# Fitting a minibinder to a bacterial peptidoglycan-binding protein

The target, a bacterial peptidoglycan-binding protein: MTSRELFDRAIEVVLEHEGDTYTDNPVDRGGPTKFGIAQRWNPDLDVASLTRERAIEVYWERYWRGQRYEFLPEAIAIKVFDLAVNLGNKTAVTCLQRALQASGLRVVIDGILGTETCGAAEQADQKALMAALRSEAAGEYRLRVARSADQIVFQGGWLNRAYA

The starting minibinder, 73 residues long: MSIEEVEKILKKEYKIILKSPSLTSSEKLYLASKIISKMDASLPNAPEEEIEEYRKLAEKAFKDFVKKVKKKE

The site is mostly helical. The binder's second and third helices meet a target stretch carrying A132, S135, E136, R142, L143 and A146, with target L159 and Y163 alongside. Every structure and binding effect described here comes from computation, not measurement. Each trial makes replacements in the current lead, the best binder so far.

## Trial 1

Problem: Binder S33, in helix 2, hydrogen-bonds to target R142 and rests against L143. What does S33D do?

Solution: It is computed to be unfavorable. Aspartate might seem a natural partner for arginine, but no reliable bound structure emerges to explain the result.

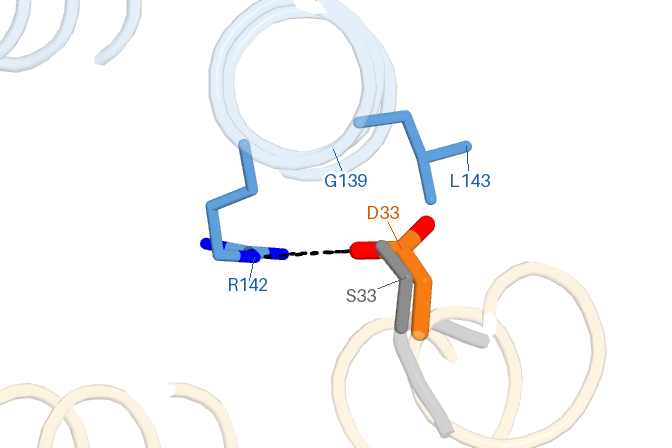
S33D near target G139, R142 and L143, with the old side chain gray, the new one orange and target residues blue. Throughout, dashed lines are the polar contacts of just the one model drawn; the description keeps to bonds found in a majority of the models.

## Trial 2

Problem: Binder Y30 grazes target R98 and L143, while binder V66, in helix 3, sits against target A146. How does Y30V/V66W fare?

Solution: The calculation disfavors the pair and leaves its placement uncertain. Tryptophan may crowd the target alanine, but the two effects cannot be separated.

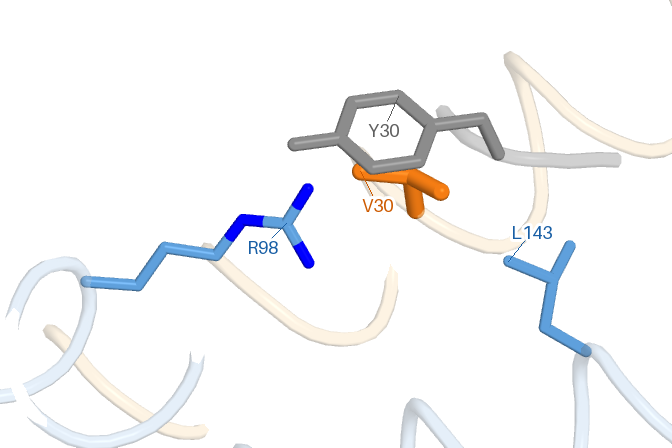
Y30V beside target R98 and L143.

## Trial 3

Problem: Binder D40 hydrogen-bonds to target S135 and Y163, and binder K70 to the backbone of target A146. What follows from D40N/K70H?

Solution: This design is predicted to bind worse, with no dependable geometry. Both replacements give up a charge, and either could be responsible.

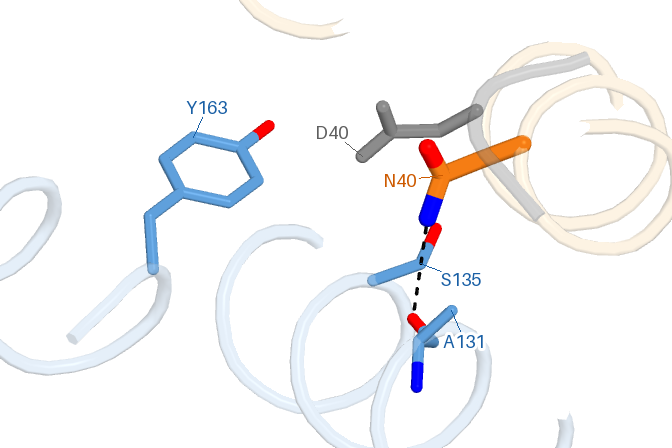
D40N near target A131, S135 and Y163.

## Trial 4

Problem: Binder R55, in helix 3, lies against target Y163. What happens with R55P?

Solution: The replacement is predicted to be damaging. Its contacts are unresolved, but proline removes the long side chain and may also distort the helix.

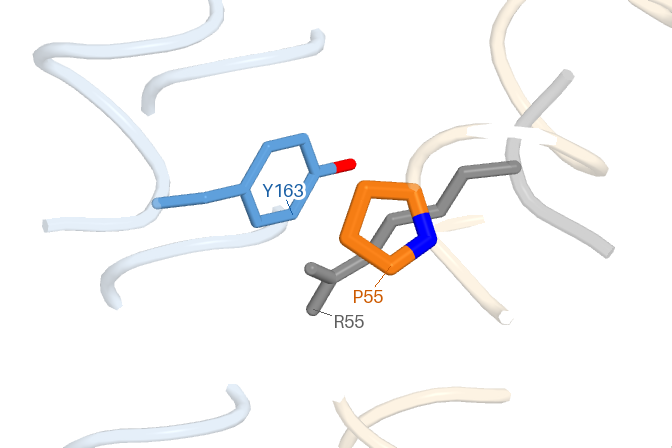
R55P beside target Y163.

## Trial 5

Problem: R55I offers the same target tyrosine a branched hydrocarbon in place of arginine. How does that compare?

Solution: It is also disfavored, and the binder cannot be placed reliably. This suggests that more than proline's backbone strain matters here, perhaps arginine's reach or charge.

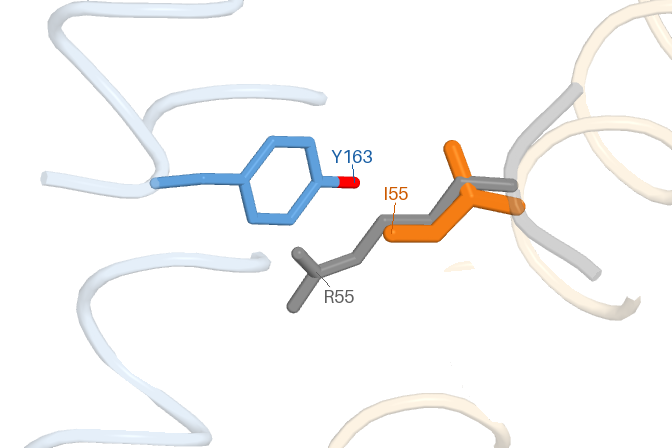
R55I beside target Y163.

## Trial 6

Problem: What does D40N do alone, at the binder aspartate that touches and hydrogen-bonds to target S135 and Y163?

Solution: Binding is predicted to be worse even without K70H. No trustworthy complex results, but since asparagine is similar in size, the carboxylate's charge or hydrogen-bonding pattern probably matters.

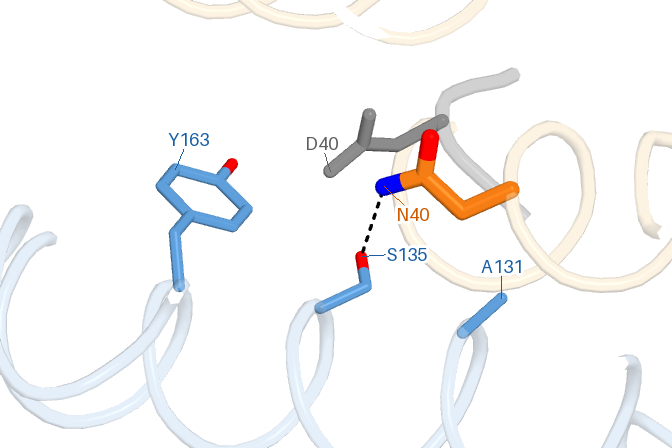
D40N with target A131, S135 and Y163.

## Trial 7

Problem: Binder F62, in helix 3, leans on target R142 and A146. What is the effect of F62L?

Solution: Leucine is computed to be unfavorable, so the starting design remains the current lead. The new arrangement is uncertain, though a flat ring plausibly covers the arginine better.

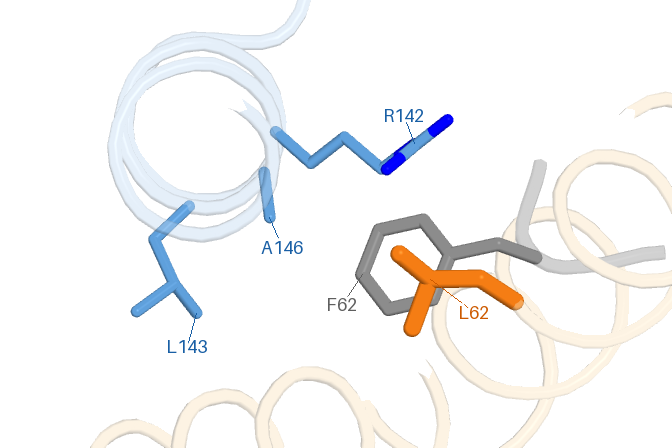
F62L near target R142, L143 and A146.

## Trial 8

Problem: Binder Y30 skims target R98 and L143, and binder K34 forms a salt bridge with target E136. What comes of Y30V/K34R?

Solution: The pair is favored by the calculation and becomes the current lead. Binder V30 brushes target L143 and R147. Binder R34 keeps the bridge and lies against target R98 despite their like charges. That added packing may help, although neither replacement is tested alone.

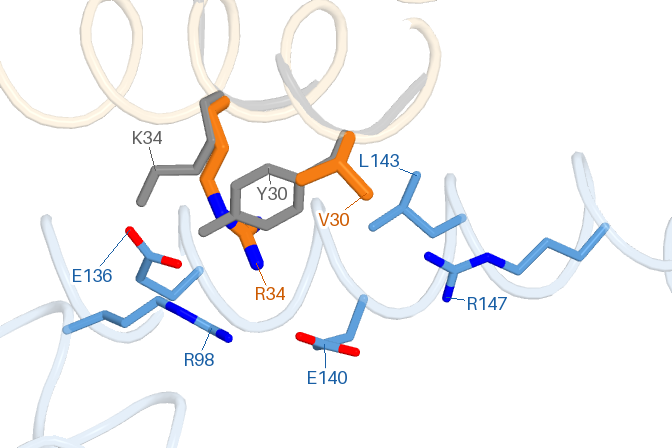
Y30V/K34R among target R98, E136, L143 and R147.

## Trial 9

Problem: Binder I36 contacts target R142, and binder S37 hydrogen-bonds to the backbone of target S135. How does I36V/S37N compare?

Solution: Predicted binding is about the same, and the pair is not kept. Binder V36 still meets target R142, while binder N37 bonds to target E136 and R142, perhaps an even exchange of polar contacts.

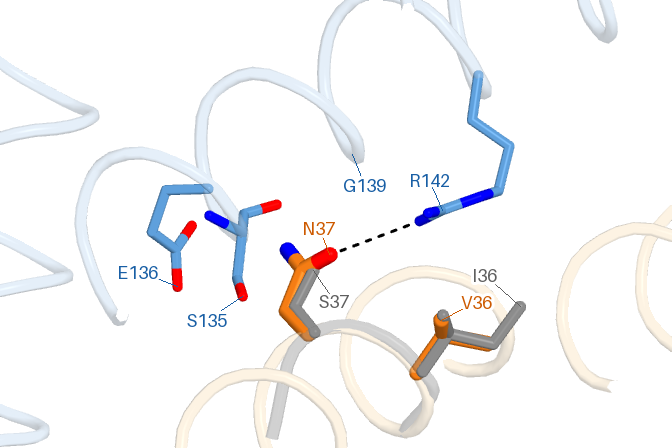
I36V/S37N near target S135, E136 and R142.

## Trial 10

Problem: Target R142 touches binder I36 and forms a salt bridge with binder E59, which also contacts target L159. What if I36V/E59D shortens both side chains?

Solution: The combination is predicted to bind worse. The bridge survives, but binder V36 leaves target R142 and binder D59 misses target L159. Lost packing at either position could explain it.

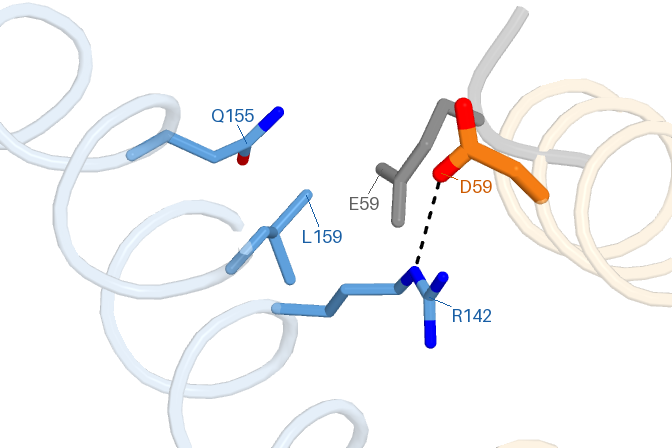
E59D near target R142, Q155 and L159.

## Trial 11

Problem: Binder R55 still rests on target Y163. How does R55L, with its helix-friendly leucine, fare?

Solution: It is computed to be strongly unfavorable, without a well-defined bound position. Proline, isoleucine and leucine all lack arginine's length and charge, so a cation meeting the aromatic ring may be important.

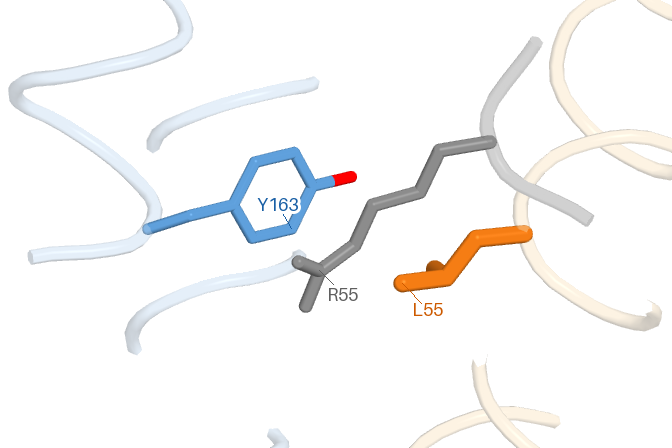
R55L beside target Y163.

## Trial 12

Problem: Binder I16, in helix 1, has no persistent contact with the target. What does I16K do?

Solution: The design is predicted to bind far better and becomes the current lead. Binder K16 makes no lasting target contact either, although binder S37 gains a hydrogen bond to target S135. The effect may be indirect, and the contacts do not explain its size.

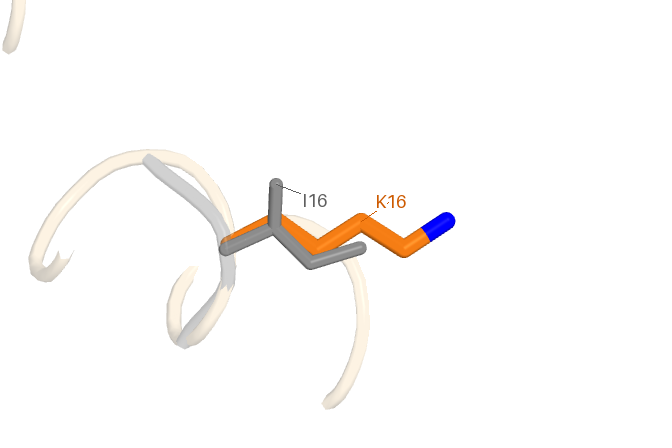
I16K, with the old binder overlaid on the new pose and no target residue close enough to draw.

## Trial 13

Problem: Binder S37 now hydrogen-bonds to target S135 and E136, while binder A41 lightly touches target A102, S103, A128 and A132. What results from S37N/A41F?

Solution: The calculation disfavors it. Binder F41 presses on target A102 and A132, and binder N37 bonds to target S135 but loses E136. Contacts with target Q101, K127 and A131 also disappear, suggesting that added bulk shifts the binder.

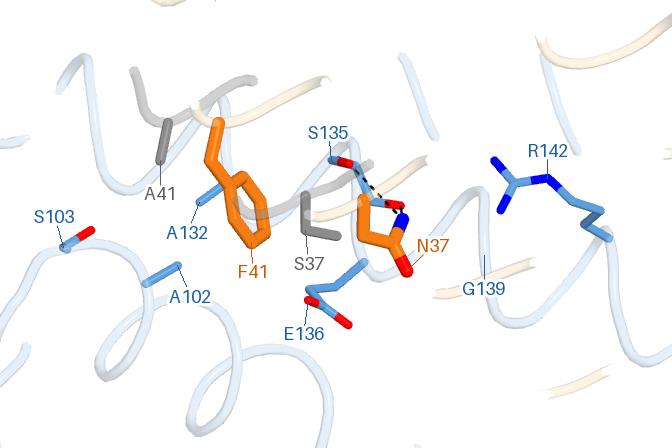
S37N/A41F near target A102, A132, S135 and E136.

## Trial 14

Problem: What does A41F do alone, where the binder's alanine faces those small target residues?

Solution: It is predicted to be severely damaging. The ring again meets target A102 and A132, but binder R34 loses target R98 and Q101, and binder S37 loses a hydrogen bond to target E136. The space is probably too tight for phenylalanine.

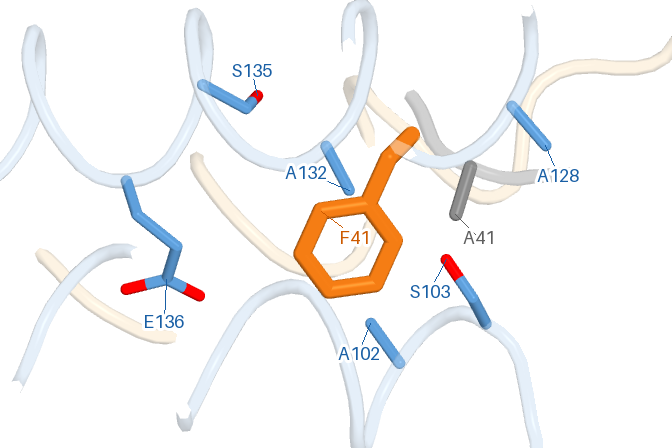
A41F among target A102, S103, A128 and A132.

## Trial 15

Problem: And S37N alone, replacing the binder serine that bonds to target S135 and E136?

Solution: It is predicted to be tolerated, with little change, and is not adopted. Binder N37 holds target S135. The same contacts vanish elsewhere as in trial 13, so those losses alone do not explain that result, and A41F is the likelier cause.

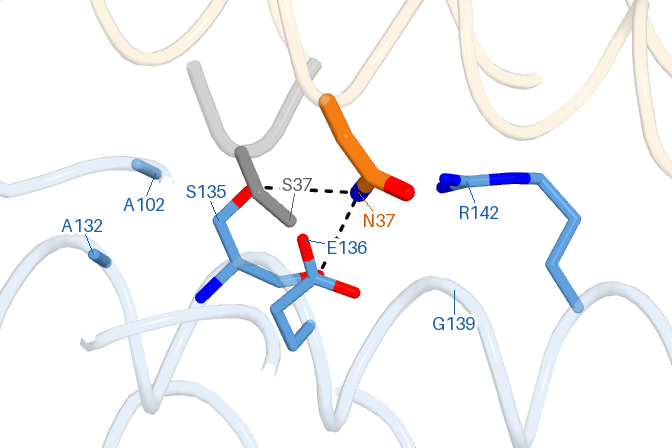
S37N near target S135, E136 and R142.

## Trial 16

Problem: Binder K70 donates a hydrogen bond to the backbone of target A146. What happens with K70Y?

Solution: Tyrosine is computed to be unfavorable. It only grazes that alanine, and a new contact between binder L29 and target L143 apparently cannot make up for the missing bond.

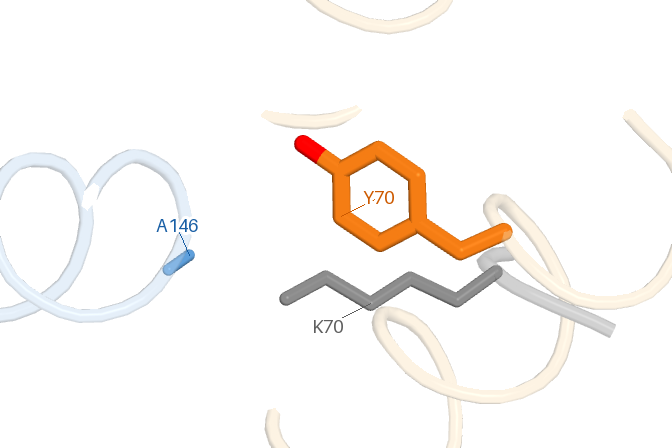
K70Y beside target A146.

## Trial 17

Problem: Binder E59 lies against target R142 and pairs with its charge. How does E59T fare?

Solution: The variant is predicted to bind worse. Threonine hydrogen-bonds to the arginine but cannot form a salt bridge. Together with trial 10, this suggests that charge matters here, and possibly reach too.

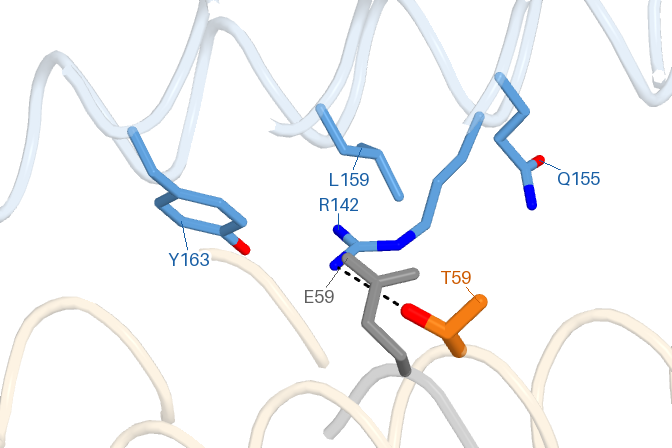
E59T near target R142, Q155, L159 and Y163.

## Trial 18

Problem: Binder A58, in helix 3, has no regular partner on the target. What follows from A58Q?

Solution: It is predicted to be advantageous and joins the current lead. Glutamine finds no stable target partner either, while binder S37 trades a hydrogen bond to target S135 for packing. These contacts leave the gain unexplained.

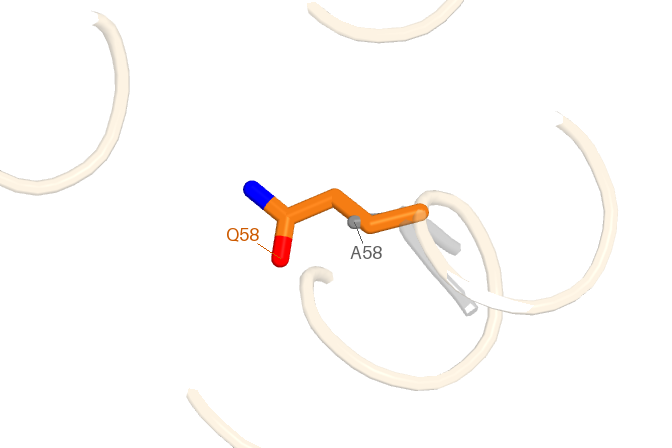
A58Q, with no target residue near enough to show.

## Trial 19

Problem: In the current lead, binder S33 only brushes target G139. What does S33I do?

Solution: The replacement is computed to be roughly neutral and is not kept. Isoleucine nestles against target G139 and L143, while binder S26 and L29 gain contacts with target R147 and L143, respectively. Extra contacts need not improve predicted binding.

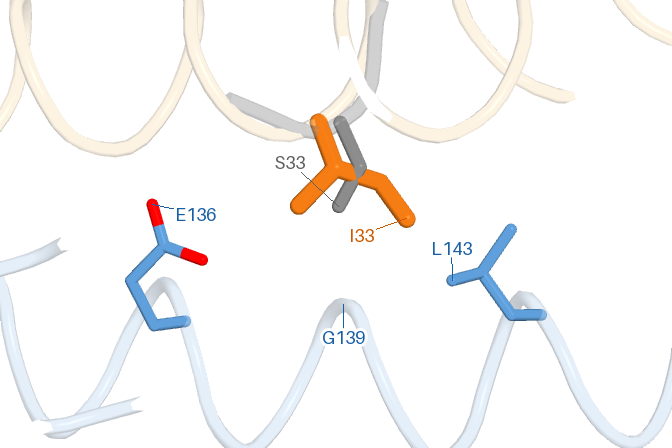
S33I near target E136, G139 and L143.

## What the target wants from a binder

The best design carries I16K/Y30V/K34R/A58Q and is predicted to bind far better than the start, with a confidently modelled interface.

Its sequence: MSIEEVEKILKKEYKKILKSPSLTSSEKLVLASRIISKMDASLPNAPEEEIEEYRKLQEKAFKDFVKKVKKKE

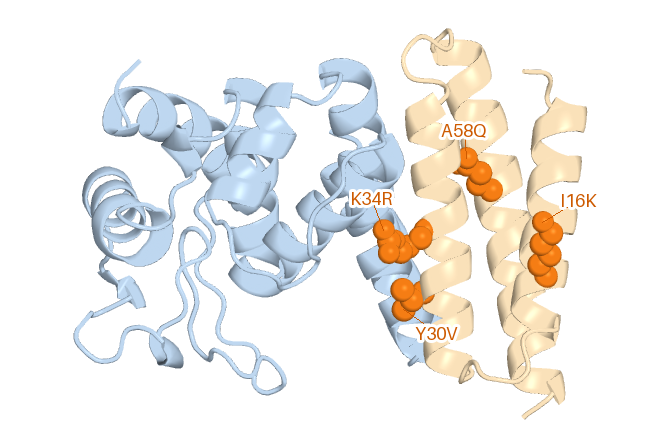
The whole final complex, with the target pale blue, the binder pale orange and side chains that differ from the start as orange spheres.

Along binder helix 2, the predictions favor aspartate at 40 against target S135, a small side chain at 41 facing target A102, and serine or asparagine at 37. Binder R34, favored together with V30, reaches target R98 and Q101. In the following loop, binder P44 and N45 meet target K127, though neither is varied.

Along helix 3, they favor arginine at 55 against target Y163, glutamate at 59 and phenylalanine at 62 around target R142, and lysine at 70 reaching the backbone of target A146, which binder V66 also touches. Binder K16 and Q58 are favored without lasting target contacts.

The calculations argue against a bulky ring at binder position 41, aspartate at 33, leucine at 62, and the uncharged replacements tried at 40, 55, 59 and 70.